A binder for this site has to cover a broad, largely nonpolar face of a β-sheet while accommodating the arginines and the tyrosine hydroxyl around its rim. Nonpolar surfaces call for a close match of shape, whereas polar groups need partners or access to water. The target is a prolyl 4-hydroxylase alpha subunit Fe(2+) 2OG dioxygenase domain-containing protein from Marinobacter.

Target sequence: MPANVKTRILFRSKRLNLYLVRYPEGHKVGPHLDMTSEGRLYKLNCVLVKPKAGGEFICEKNIFNLFGRVYLFRPDLYQHRVSKIERGNRWLLSFALNTSGNVPLAQ

The starting minibinder, 79 residues long: EEEEEEDLSPEEKAVLAFKKELKGKSKKEIAEIAKKNLRRLLEAVKKGERYYSFGGRSYRFNTGNISEEDKKDLMSILQ

Co-folded model of the target and the binder:
């Protein structure tokens, strides 16, 4: 059975969504920007479970980043990626915020 | 489930304590706990504090470099 990203919506509102996300072994996220039709996007991520190897968050600029475990950034301004998860899973608690109320799904 | 806290950084300890707090909670309860912690973090950011509490622990990060535009945006979203 192929391993898939699983996303659970814990809270949804006009400007703020909260997600719990599991990224499986083998998953990667290439360099990208999050798109928005209006407003400014912010993400605050907390890595609840780090994979044993790989799965590192890399971003051109963070507002802050506490050892890759808790970080806040502008996904609409700064290119970001997550390296391939070589071993284990990555569990992420993610706040997605938009000043205009169109909040994207977690990455 | 048991933790060897002496070997973990303060940040890792805070994350693990937060993870334990969420265990067994409903979706609604988890959302409220997470929102409370987000509000505390953003209050610390607004005040320019070098410390904030999370999972019963205090740890340091540099909030002095956060732009006024970012502070304003984040505070406005928490309404």

All structures and binding outcomes here are computed, with no laboratory measurement behind them. The binder meets the target mainly through its second, third and fourth helices, helped by two strands and a loop. Each candidate makes one or more swaps in the parent, the best design so far, and is compared with it.

The first candidate swaps F to W at position 18, L to M at 38 and D to F at 70. In the parent, F18 lies against target L48 and L93, and L38 against target L16 and F95, while D70 hydrogen-bonds to target Y42 and touches target I63. With these swaps, binding is expected to fall sharply. No reliable bound structure emerges. Crowding by the larger rings and loss of the hydrogen bond are plausible causes, but the swaps cannot be judged separately.

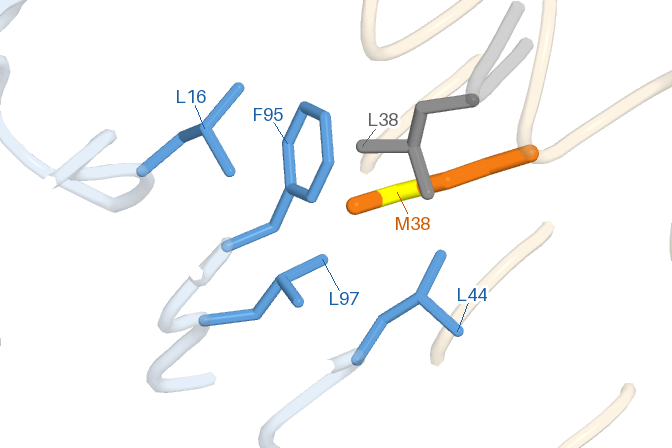
L to M at position 38, with the old side chain in gray, the new one in orange and target L16, L44, F95 and L97 in blue. Each close-up shows one of several predicted models, with close polar atoms joined by dashes; the text goes by what most predictions agree on, which may be fewer bonds.

The next candidate combines E to Q at position 11, K to L at 27 and L to G at 38. E11, in the second helix, touches target F67. In the third, K27 meets target R8 and L10 and hydrogen-bonds to the backbone of target I9, while L38 meets target L16 and F95. In the model, the combination badly hurts binding. The binder cannot be placed with confidence. Glycine removes a nonpolar side chain and tends to loosen helices, making it one suspect.

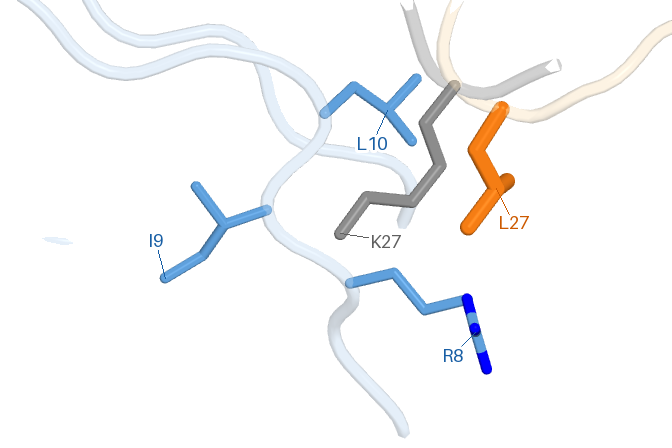
K to L at position 27, beside target R8, I9 and L10.

A single swap, G to N at position 64, alters a loop residue with no lasting target contact. According to the prediction, this candidate binds about as well as the parent, which is kept. N64 also stays clear of the target, although binder E12 now rests against its salt-bridge partner, target R69. The loop apparently has room for a small polar side chain.

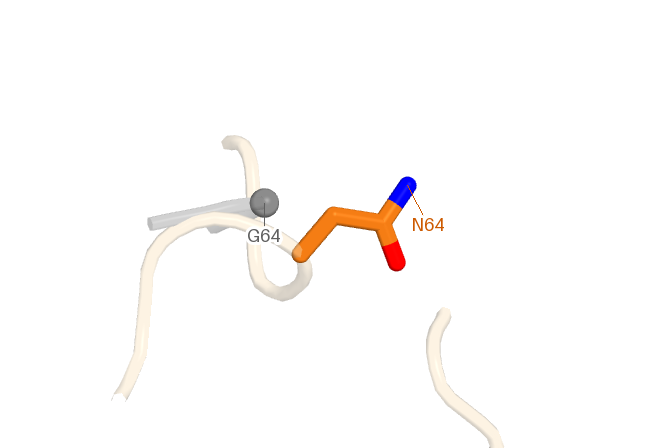
G to N at position 64, with no target residue near enough to draw.

Another candidate swaps L to G at position 38, Y to P at 59 and L to Q at 74. L38 touches target L16 and F95, Y59 sits in the second strand without a steady target partner, and L74 in the fourth helix leans on target Y42. Once these swaps are made, binding is expected to drop far below the parent's. The model offers no dependable complex. Glycine in a helix and proline in a strand could both disturb the fold, and glutamine makes a nonpolar contact site polar.

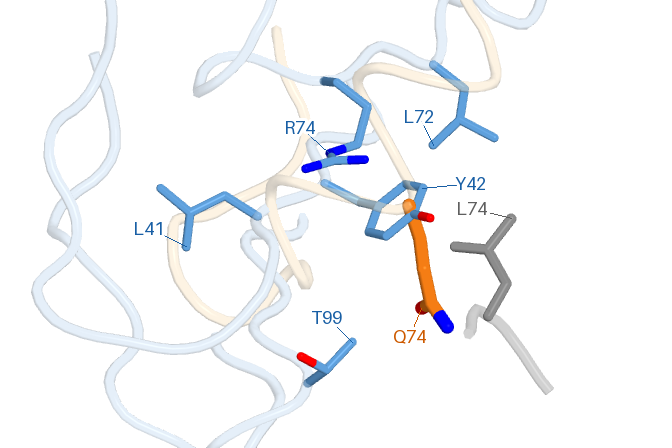
L to Q at position 74, with the candidate laid onto the parent's pose near target Y42, L72, R74 and T99.

The swap of L to I at position 42 concerns a third-helix residue that makes no steady contact with the target. When evaluated, it helps predicted binding, and this candidate becomes the parent. I42 remains off the interface, but binder E12 settles against target R69 and binder K19 gains a hydrogen bond to the backbone of target L48. The altered branching may adjust how the helices sit together, though the contacts give no direct explanation.

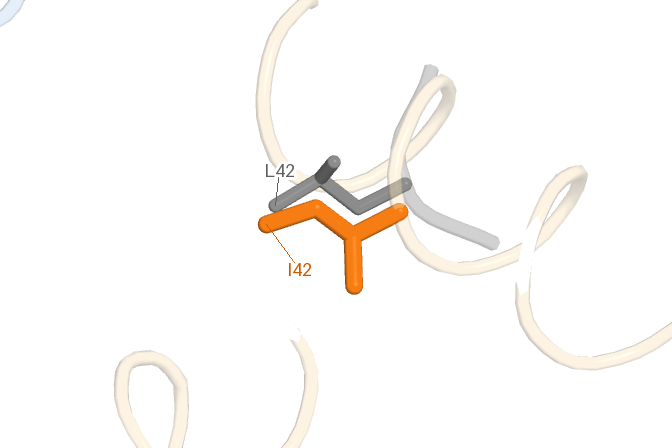
L to I at position 42, with no target residue close enough to appear.

Next comes I to H at position 77, where the fourth-helix isoleucine rests on target L97 and T99. The prediction has this candidate binding far worse than the parent. No trustworthy arrangement of the two chains results. A flat, polar imidazole is probably a poor replacement for an aliphatic side chain beside the target's leucine.

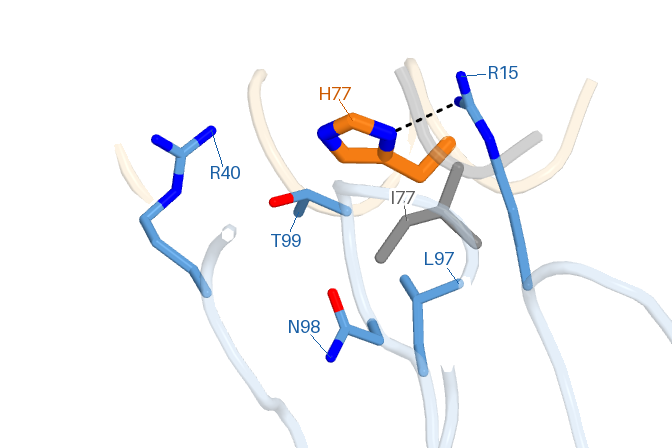
I to H at position 77, among target R15, R40, L97, N98 and T99.

The following candidate swaps K to I at position 35, E to N at 49 and T to I at 63. K35, in the third helix, lies against target F11 and F95, while the other two are loop residues without steady target contacts. With all three in place, binding is expected to increase, and the candidate becomes the parent. I35 keeps both aromatic neighbors, N49 stays off the target, and binder I63 reaches target F64 as binder F61 shifts from that ring to target L66. Removing a charge beside two phenylalanines and extending the nonpolar cover could each help, but no swap is isolated.

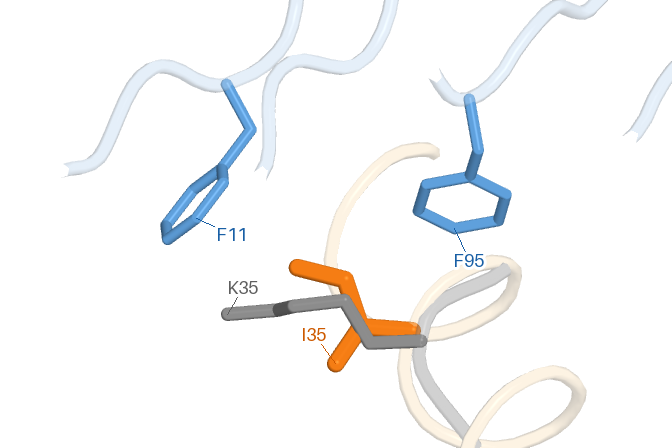
K to I at position 35, next to target F11 and F95.

The swap of L to M at position 38 now appears alone, in a parent whose L38 touches target F95. The computed effect is to hurt binding, so leucine stays. M38 reaches target L16 and L44 as well as F95, yet touching more residues need not mean fitting better. Methionine's flexible chain may cost more to immobilize than the extra contact repays.

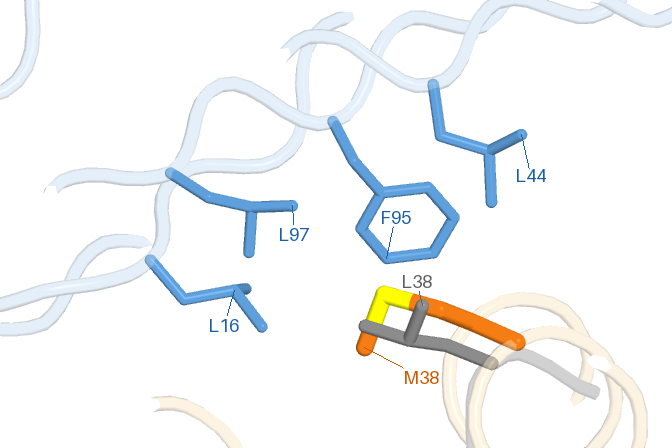
L to M at position 38, surrounded by target L16, L44, F95 and L97.

The swap of G to N at position 64 returns in the current parent, where the glycine still has no steady target partner. By the prediction, the candidate binds much as the parent does, and it is not adopted. N64 stays off the target. Binder L22, Y59 and F61 gain contact with target L48, L66 and F64, respectively, while binder L41, I63 and L74 lose target L44, F64 and Y42. These shifts may roughly cancel.

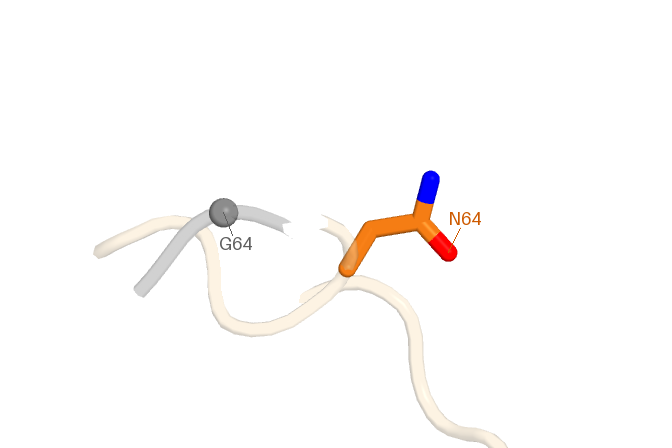
G to N at position 64, with the parent laid onto the new pose and no target residue within drawing range.

A further candidate swaps A to F at position 14, A to H at 17 and S to D at 76. Neither second-helix alanine steadily touches the target, while S76 in the fourth helix hydrogen-bonds through its backbone to target R15. Taken together, the swaps are expected to decrease binding. D76 keeps the backbone bond and H17 finds no partner. F14 reaches target V70 and binder E11 meets target R69, but binder F54 loses V70 and binder I30 loses target L10. The new ring may displace existing packing, although its share of the outcome is unknown.

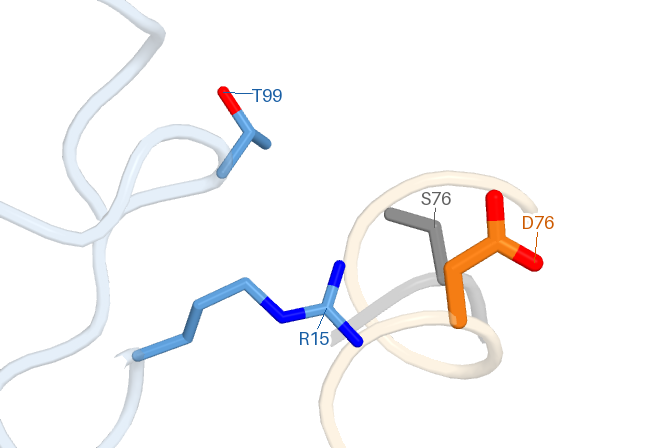
S to D at position 76, near target R15 and T99.

The swap of N to I at position 37 changes a third-helix residue with no persistent target contact. On evaluation, it greatly hurts predicted binding. I37 does not engage the target either. Binder L22 gains contact with target L48, but binder K19 loses both its packing and its hydrogen bond there, and binder I35 leaves target F95. The effect seems indirect, perhaps a shift in the binder's helices.

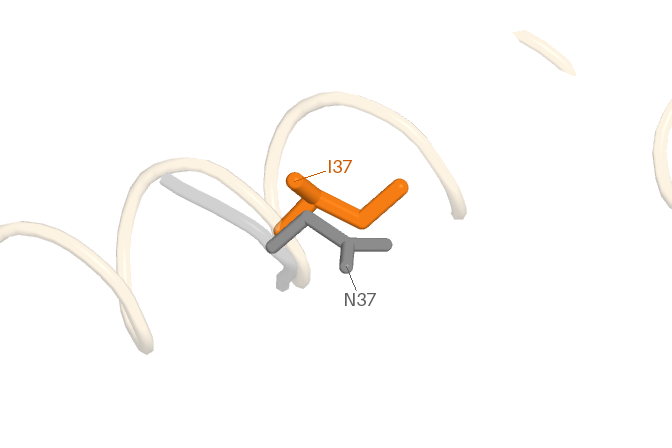
N to I at position 37, with no target residue near enough to show.

Another candidate swaps S to V at position 76, the serine whose backbone bonds to target R15. Its predicted binding is about the same as the parent's, and serine is retained. V76 only grazes target R15 and T99, and binder L22 picks up target L48. The backbone bond appears dispensable, or its loss is offset elsewhere.

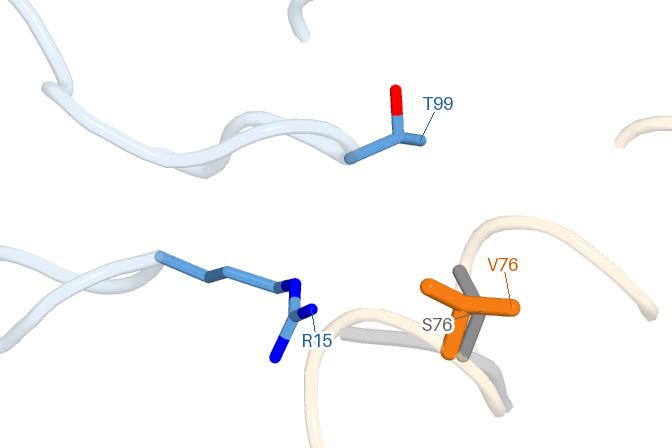
S to V at position 76, alongside target R15 and T99.

The swap of D to Y at position 73 replaces a fourth-helix aspartate that nestles among target R40, Y42 and T99, forming a salt bridge with R40 and a hydrogen bond with Y42. With tyrosine there, binding is expected to decrease steeply. Y73 touches the same neighbors but makes neither polar interaction. The bulky ring probably fits badly where a short side chain can meet the target's hydroxyl.

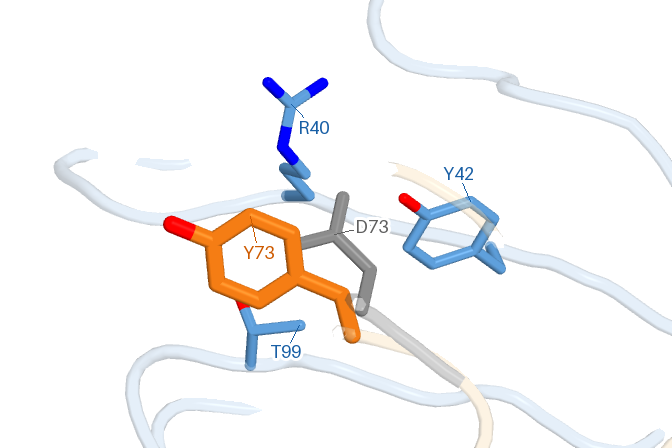
D to Y at position 73, facing target R40, Y42 and T99.

The next candidate swaps E to L at position 12, K to G at 19 and I to V at 77. In the second helix, E12 pairs with target R69, and K19 lies along target L48 and bonds to its backbone. I77 touches target R15, L97, N98 and T99. In the calculation, these swaps severely hurt binding. L12 meets target F67 instead, G19 scarcely reaches L48, V77 keeps only R15 and L97, and binder F18 loses target L93. Losses in both helices probably add up, and none can be singled out.

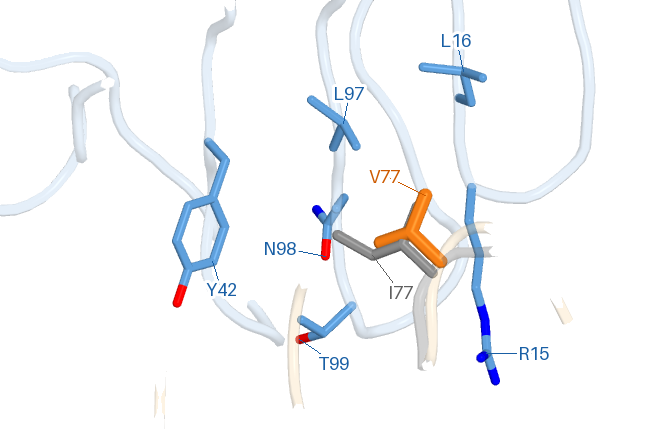
I to V at position 77, with target residues including R15, L97, N98 and T99.

The swap of D to N at position 73 again replaces the aspartate that pairs with target R40, bonds to target Y42 and touches target T99. According to the prediction, this candidate binds about equally well, and the parent stays. N73 loses R40 but keeps the hydrogen bond and its contacts with Y42 and T99. Set beside the tyrosine result, this suggests that compact shape and hydrogen bonding matter more here than charge.

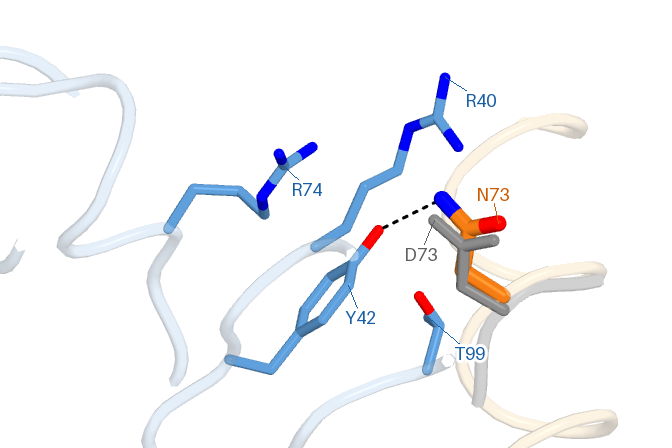
D to N at position 73, near target R40, Y42, R74 and T99.

The swap of I to F at position 63 changes the binder loop residue that touches target F64. With this change, binding is expected to stay roughly level, and isoleucine is kept. F63 meets the same ring. Binder Y52 gains target F64 and L66, and binder Y59 also gains L66, while binder F61 loses L66 and binder I77 loses target N98. Either nonpolar side chain seems to serve.

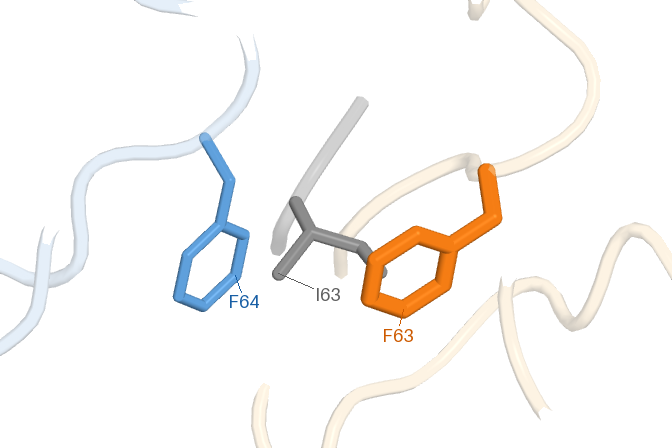
I to F at position 63 beside target F64, with the parent laid onto the new pose.

The best design overall carries K to I at position 35, L to I at 42, E to N at 49 and T to I at 63. It is predicted to bind far better than the starting design, with a confidently modelled interface.

Its sequence: EEEEEEDLSPEEKAVLAFKKELKGKSKKEIAEIAIKNLRRLIEAVKKGNRYYSFGGRSYRFNIGNISEEDKKDLMSILQ

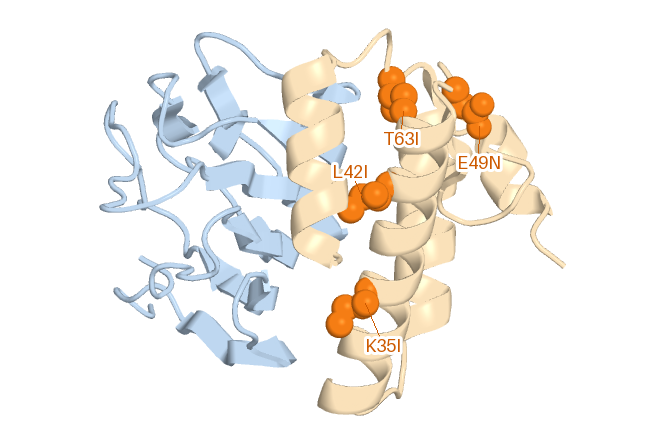
The whole final complex, with the target in pale blue, the binder in pale orange and the side chains that differ from the start as orange spheres.

The predictions favor a well-fitted nonpolar cover over the sheet. Binder V15 and F18 cover the region of target C46, L48 and L93, while binder A34, I35, L38 and L41 cover target F11, L18, L44, F64 and F95. Leucine is preferred to methionine at binder position 38, isoleucine is strongly preferred to histidine at 77, and position 63 accepts isoleucine or phenylalanine. The isoleucines at 35 and 63 are supported as improvements only jointly with N49.

At the rim, the favored design keeps binder E12 paired with target R69, K19 bonded to the backbone of target L48, and short hydrogen-bonding side chains facing target Y42: aspartate at 70, and aspartate or asparagine at 73. The predictions argue against tyrosine at 73 and, less directly, against glycine in the helices or proline in a strand. They also make residues off the interface worth attention, since isoleucine is favored at binder position 42 but strongly disfavored at 37.